Scientist: What surface does this minibinder cover on its target, a MOSC domain-containing protein from Clostridiaceae?

The target sequence: MSRLIKIRLEDVSGNELDLKEVEVVKGGGIKGSYKKGKELLDCAVYFDEPLNPKGLCSKRYKYNILLDEKLDLKLGQIFKIGQINFEVVRKKECFKECILVQDGSYCPLRSAVFIRAIQDGVIKIGDEIKL

The starting binder: GKKLKILPQKIIDDAKAFVDRKLKEKGKDGIIEEVNDTLEFAAKKVTPDNKKKVIDKVKKILEKNGVDDDVQEEIVDRAEDVLDFIEDNQ

Predicted complex (target, then binder):
């Protein structure tokens, strides 16, 4: 069973924070999550730590939520983290020039999804993912 | 090695095509040239300072013309990817 294992965000000042529990907002992502001083409107979900980054977009390998199991989530799919429903609202559209696209190699960002909460609520480390 | 031997103009052209498609999908054809010209000019020589100014200008153009926040984020992310890549490889 897939579970939420890490929560990470950038605060308004650019500090990376590891958190055990966060609020999510309806139609958005994690409350208090920023990117270069602007509040994020969604939440990046990865399935692997983006270690030893490769590829064209490697500077942008960042997640808010890390799951312990790779899931094949599709655009528009609704799923639960704990008691909160989320919708997959975006997937990375890769540059065709990226070597990881050209040779079919794994990319943690290409595998990732971007989600929005359907309702206000709280999610925390250990929450179960329900498809 | 042969890693990432990408001509900068090809990734710039990819980003311009991305912007064109996203703005056309939302009926914002009228600002495509302004956004893409901003990106093309900045890509000639990227510094941390001009990267920030270019991204801020792109955000302002999109916001002023009523582009949805989702589309703004996609375009800004694409632009940042291109500029970061060029900065690292120039």
């Amino acid at each position: 069973m897939s579970r939420l294992i890490k929560i990470r965000l950038e605060d308004v000042s650019g500090n990376e924070l590891d958190l055990k529990e966060v609020e999510v907002v309806k139609g958005g992502g994690i409350k208090g999550s920023y990117k270069k001083g602007k509040e994020l409107l969604d939440c990046a979900v990865y399935f692997d730590e983006p270690l030893n980054p490769k590829g064209l977009c490697s500077k942008r390998y960042k997640y808010n939520i890390l799951l312990d199991e790779k899931l094949d989530l599709k655009l528009g799919q609704i799923f639960k983290i704990g008691q909160i429903n989320f919708e997959v609202v975006r997937k990375k559209e890769c540059f065709k020039e990226c070597i990881l696209v050209q040779d079919g190699s794994y990319c943690p960002l290409r595998s990732a999804v971007f989600i929005r909460a359907i309702q206000d609520g709280v999610i925390k480390i250990g929450d179960e993912i329900k498809l | 090695g042969k890693k990432l031997k990408i001509l900068p103009q090809k990734i710039i052209d990819d980003a311009k095509a991305f912007v064109d498609r996203k703005l056309k999908e939302k009926g914002k054809d009228g600002i495509i040239e302004e956004v893409n010209d901003t990106l093309e000019f900045a890509a000639k020589k990227v510094t941390p300072d001009n990267k920030k100014k270019v991204i801020d200008k792109v955000k302002k153009i999109l916001e002023k013309n009523g582009v949805d926040d989702d589309v703004q984020e996609e375009i800004v992310d694409r632009a940042e990817d291109v500029l970061d890549f060029i900065e690292d490889n120039q």

Colleague: Mostly loops, with some helix and strand, rich in lysine and arginine. Binder helices 1 and 4 flank target F95, and helix 4 sets acidic side chains against the positive charges. All structures and binding effects here are predictions, not measurements, and may be mistaken.

Scientist: Taking that binder as the parent sequence, what does D14->H + E74->H + R78->T do?

Colleague: Computed binding goes down sharply. Binder D14 and R78 originally touch target F95 and hydrogen-bond to the nearby backbone, while E74 meets target R90. The mutant cannot be placed reliably, so its contacts are unknown.

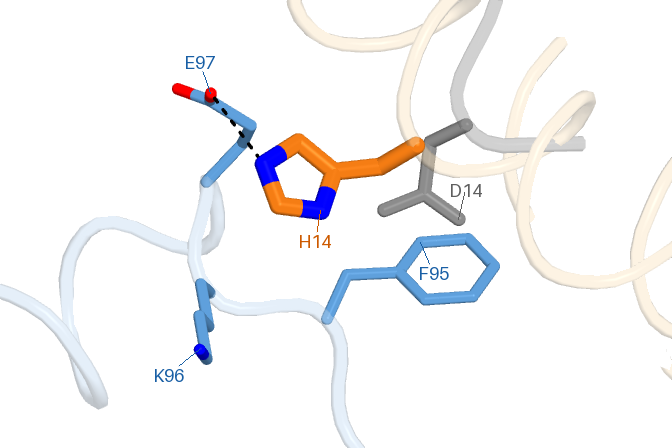
Binder D14->H, old side chain gray and new orange, with target F95, K96 and E97 in blue. In every panel, a dashed line is a polar contact in that particular model; some don't hold up in repeat predictions, and the text doesn't count them.

Scientist: And K10->R + R78->E?

Colleague: That is expected to hurt badly. An acid at binder position 78 might seem suited to nearby target K92, but no dependable structure emerges to explain the loss.

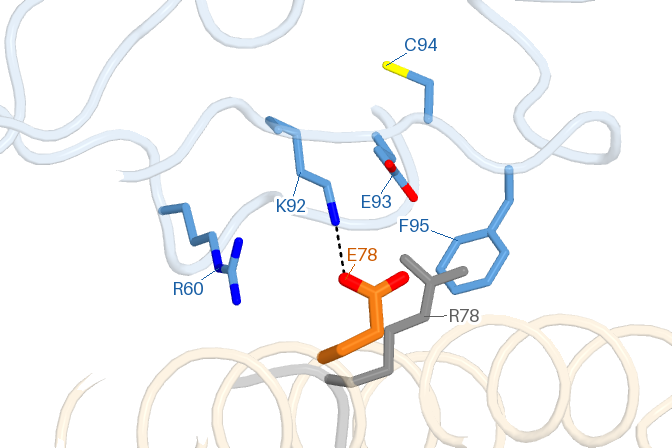
Binder R78->E with target K92, E93 and F95.

Scientist: What about L4->V + D14->Q + D69->E?

Colleague: It is predicted to destabilize the complex greatly. The original residues touch target I99, F95 and L41, respectively; where their replacements sit is uncertain.

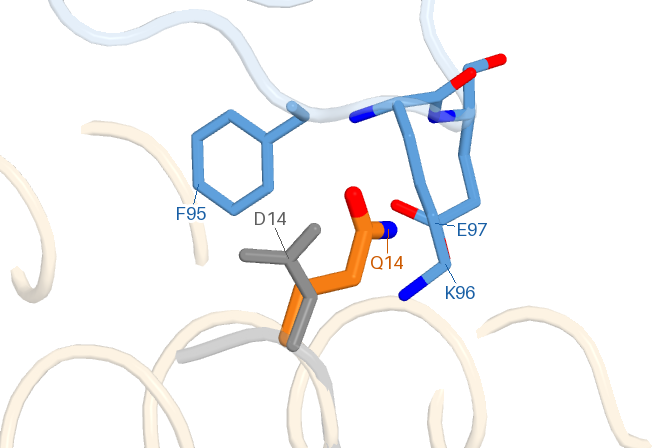
Binder D14->Q, overlaid on the parent's pose, with target F95, K96 and E97.

Scientist: How does I11->K + D14->W + D81->M fare?

Colleague: Computed binding falls steeply, leaving no trustworthy pose. All three original residues touch target F95, and methionine cannot reproduce binder D81's salt bridges to target R60 and K92.

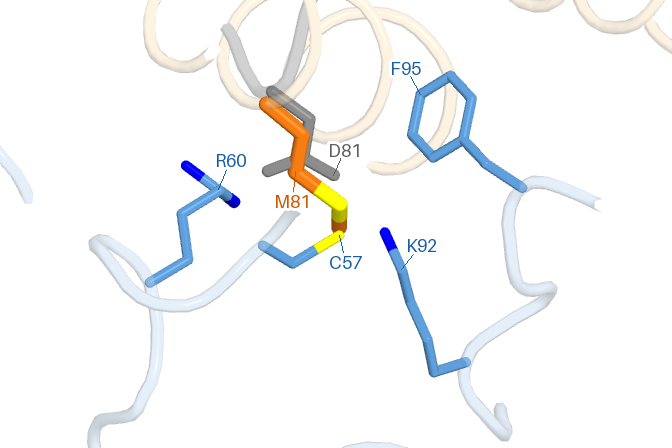
Binder D81->M, overlaid on the parent's pose, with target R60, K92 and F95.

Scientist: And D14->T + Q72->K?

Colleague: This mutant is expected to hurt considerably. Binder T14 hydrogen-bonds to target E97 but loses aspartate's bond to the target K96 backbone. Binder K72 also puts positive charge beside target K38. Either could contribute.

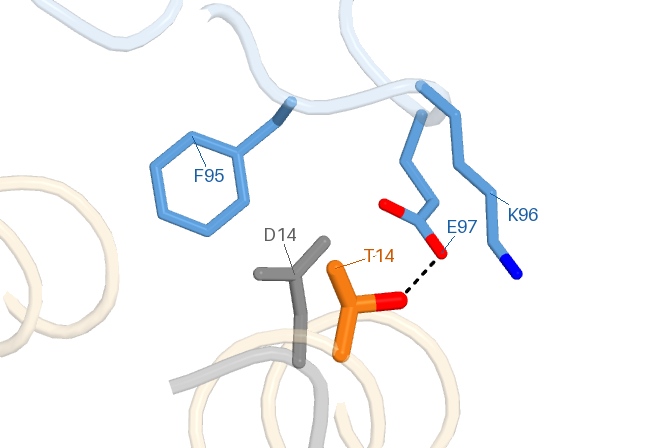
Binder D14->T with target F95, K96 and E97.

Scientist: What happens with I6->K + R78->Q + V82->A?

Colleague: Computed binding goes up, making this the parent sequence. Binder Q78 replaces a like-charge encounter with target K92 with a hydrogen bond, while still holding the target's E93 backbone and F95. That plausibly helps, though the swaps are not separated. Binder A82 keeps touching target F95, and position 6 lets go of target E97.

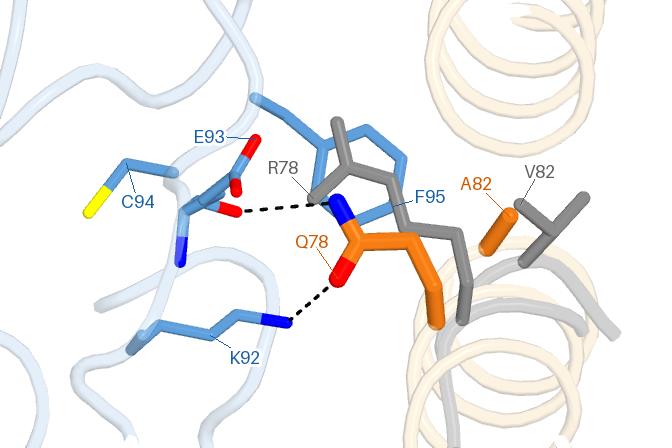
Binder R78->Q + V82->A with target K92, E93 and F95.

Scientist: How about K10->Q + D14->S + E80->R + F85->V?

Colleague: It is predicted to destabilize the complex. The binder shifts, R80 loses glutamate's salt bridge to target K36, and S14 bonds to target E97 instead of the K96 backbone. Binder Q10 and V85 remain in contact.

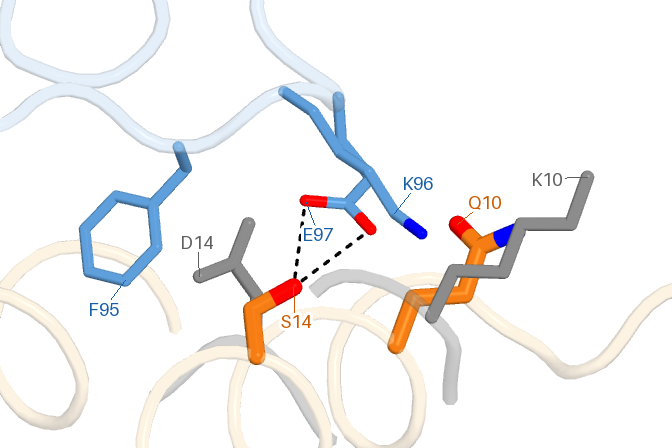
Binder K10->Q + D14->S with target F95, K96 and E97.

Scientist: And E74->Q + Q78->H?

Colleague: These swaps are expected to help, and both carry forward. Binder Q74 still meets target R90, and H78 keeps target F95 but loses glutamine's hydrogen bonds. Elsewhere, binder D69 gains a salt bridge to target K38, while D77 loses one to target R90. The contacts do not clearly explain the gain.

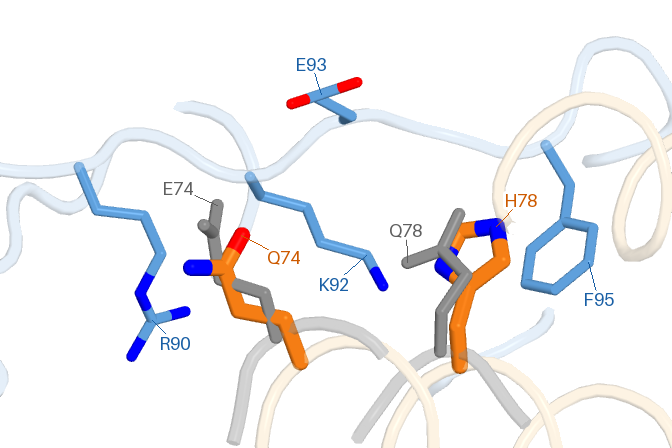
Binder E74->Q + Q78->H with target R90, K92, E93 and F95.

Scientist: What does D14->I + F18->N + D69->E + A82->M do?

Colleague: Computed binding drops a long way, and the mutant's placement is unresolved. Isoleucine cannot supply binder D14's side-chain hydrogen bond, and the F18 ring that lay against target E93 is gone.

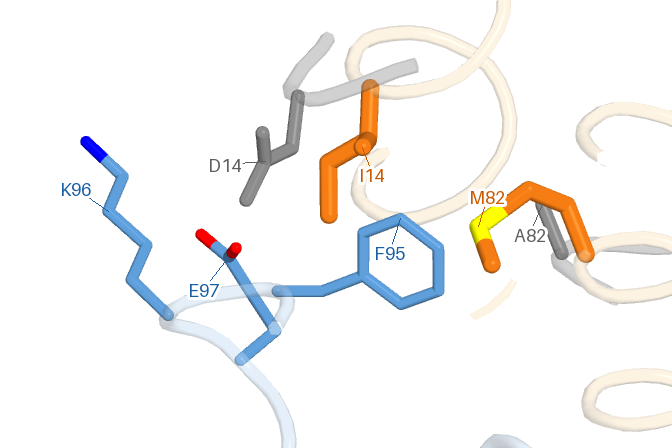
Binder D14->I + A82->M with target F95, K96 and E97.

Scientist: And V54->A + D70->I + Q74->E + H78->Q?

Colleague: This is predicted to stabilize the complex and becomes the parent sequence. Binder I70 trades a salt bridge with target R116 for packing against target V89, R90 and R116; arginine's long side chain offers hydrocarbon surface as well as charge. Binder positions 74 and 78 revert, restoring Q78's hydrogen bonds, and A54 in helix 3 makes no lasting target contact. I70 is therefore the likeliest contributor, though not isolated.

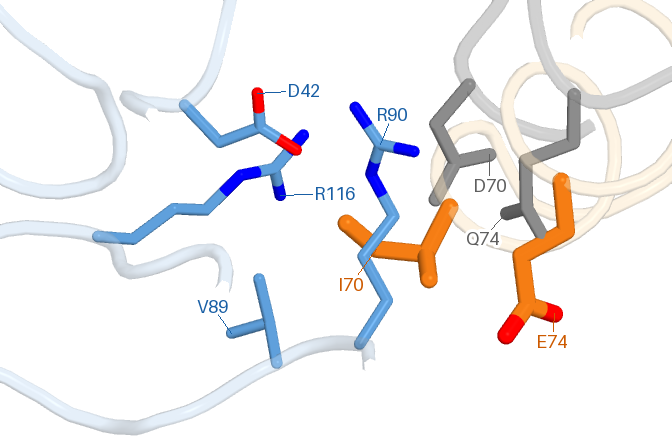
Binder D70->I + Q74->E with target V89, R90 and R116.

Scientist: What about L7->Q + I70->R?

Colleague: Computed binding goes far down. Binder R70 gives up isoleucine's packing and brings like charge near target R116, probably repelling it. Binder position 7 also loses touch with target E97.

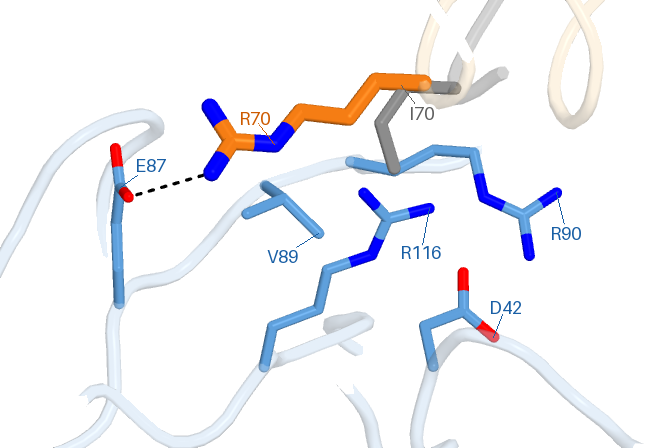
Binder I70->R with target V89, R90 and R116.

Scientist: How does R21->V + D77->A fare?

Colleague: The pair is expected to hurt severely. Binder R21's salt bridge to target E93 disappears, as do D77's to target K35, R60 and R90. Small nonpolar side chains apparently cannot replace that charge pairing.

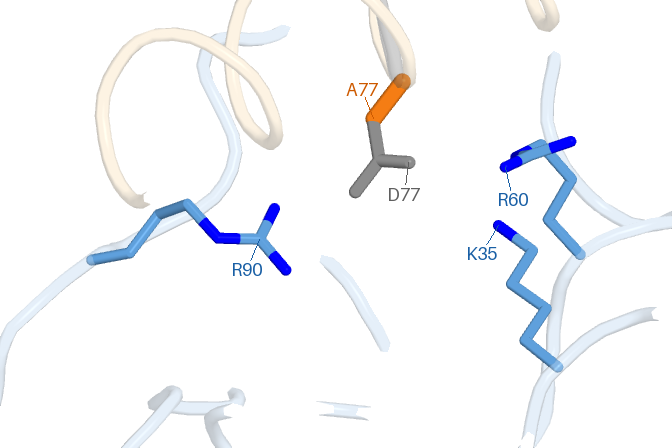
Binder D77->A with target K35, R60 and R90.

Scientist: And I11->Y + F18->L + I70->M + E80->D?

Colleague: Strong destabilization is predicted, with no reliable arrangement to inspect. Binder I11 normally nestles against target L56, F95 and E97, where tyrosine may be too bulky, but any of these swaps could matter.

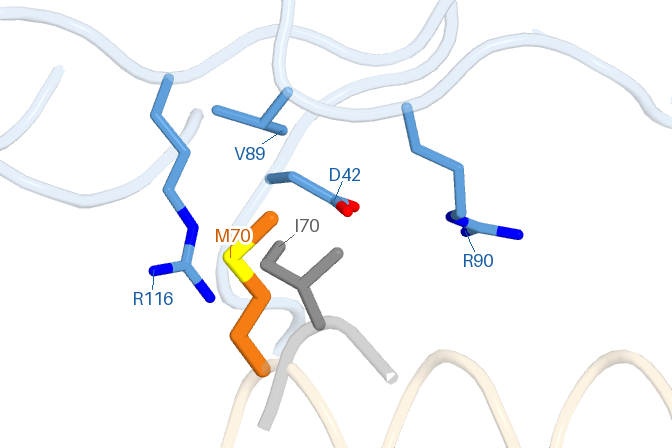
Binder I70->M with target V89, R90 and R116.

Scientist: What happens with I11->H + I70->W + D77->W?

Colleague: Computed binding plunges. Rings replace both of these isoleucines and the aspartate facing the target's positive cluster. Crowding and lost charge are plausible causes, but the new contacts are undetermined.

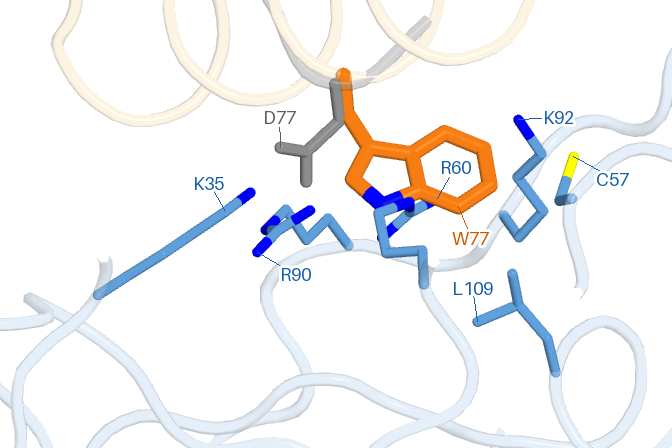
Binder D77->W, overlaid on the parent's pose, with target K35, R60 and R90.

Scientist: How about A82->M + D88->A?

Colleague: Computed binding is essentially unchanged, so the parent sequence stays. Binder M82 still touches target F95, while A88 loses the salt bridge to target K59. That bridge may be dispensable, unless the swaps offset each other.

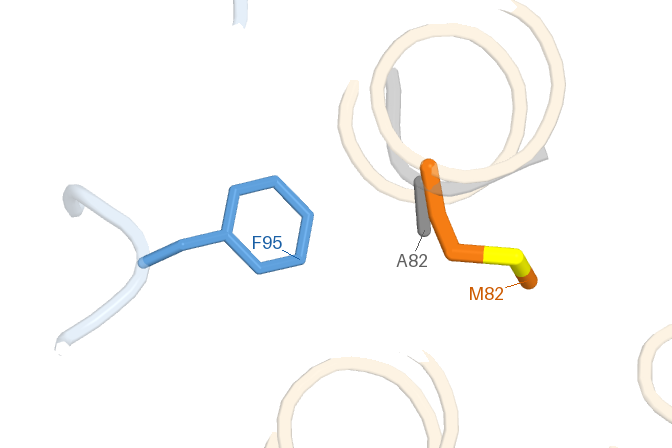
Binder A82->M with target F95.

Scientist: And I70->S + F85->Y?

Colleague: That is expected to hurt. Binder S70 only grazes target R116, whereas Y85 preserves the contact with target L56, so lost packing at 70 seems the likelier cause.

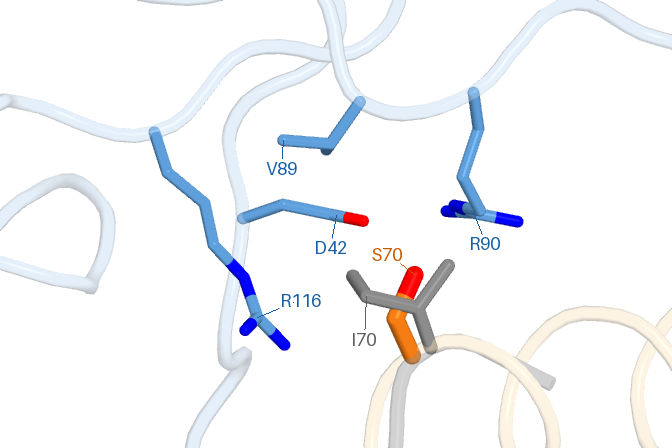
Binder I70->S with target V89, R90 and R116.

Scientist: What does I11->N + F18->K + I70->V + A82->F do?

Colleague: It is predicted to destabilize the complex markedly. Binder positions 11 and 14 lose target F95, F82 scarcely reaches it, and V70 retains only target V89. New hydrogen bonds from binder N11 and K18 apparently cannot compensate.

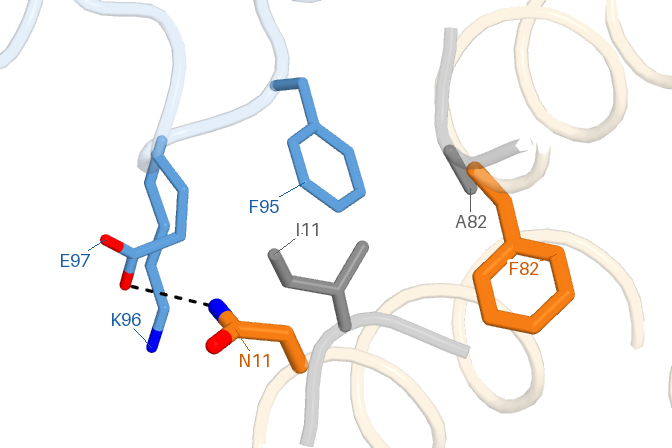
Binder I11->N + A82->F with target F95, K96 and E97, the parent overlaid on the mutant's pose.

Scientist: And D14->R + I70->R + Q78->E?

Colleague: Computed binding goes down heavily. The binder sits differently, with R14 pairing with target E93 and E78 with target R90, while R70 meets the like charge of target R116. New salt bridges need not make a better interface.

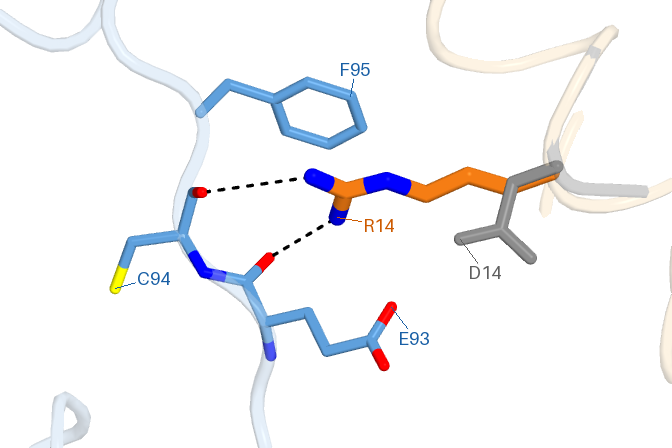
Binder D14->R with target E93, C94 and F95, the parent overlaid on the mutant's pose.

Scientist: What about D14->H + R21->K + I70->E + D84->W?

Colleague: This mutant is expected to hurt greatly. Binder H14 loses the bond to the target K96 backbone, and K21 loses target E93. Binder E70 pairs with target R116 but leaves V89 and R90. These losses may outweigh binder W84's added contact with target R60.

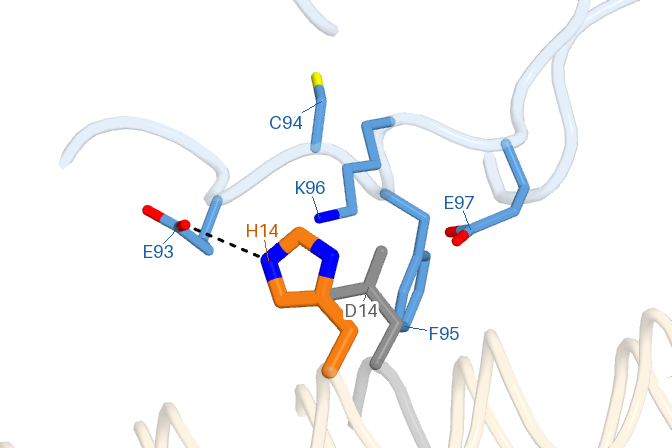
Binder D14->H with target E93, F95 and K96.

Scientist: Which design ranks highest overall?

Colleague: The one carrying I6->K + V54->A + D70->I + R78->Q + V82->A, with computed binding far above the start.

Its sequence: GKKLKKLPQKIIDDAKAFVDRKLKEKGKDGIIEEVNDTLEFAAKKVTPDNKKKAIDKVKKILEKNGVDDIVQEEIVDQAEDALDFIEDNQ

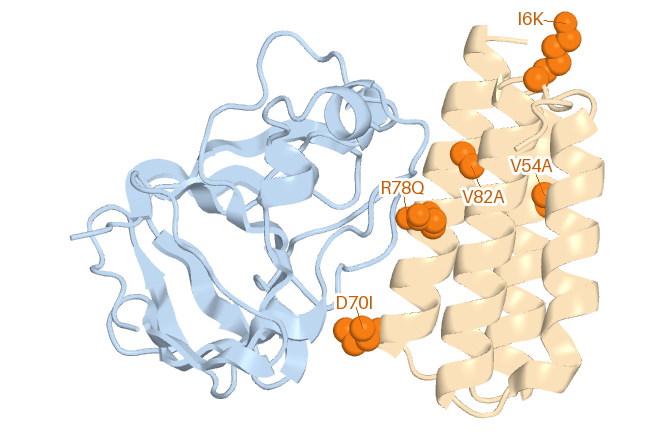
The final complex, target pale blue and binder pale orange, with side chains that differ from the start as orange spheres.

Scientist: So what does this target want from a binder?

Colleague: The predictions favor nonpolar packing combined with matched charges. On the binder, that means isoleucine at 70 against target V89, R90 and R116, and I11 and A82 around target F95, with methionine apparently tolerated at 82. Beside target K92, binder position 78 does best with neutral glutamine or histidine.

They also favor keeping binder D77, E80 and D81 opposite the target's lysines and arginines, R21 opposite target E93, and D14 bonded to the target K96 backbone. Every mutant replacing D14 loses computed binding, although always alongside other swaps, so this, like each single-position preference, is an inference. They argue against charged or small polar residues at 70, polar or bulky ones at 11, and stripping the acids from the middle of helix 4.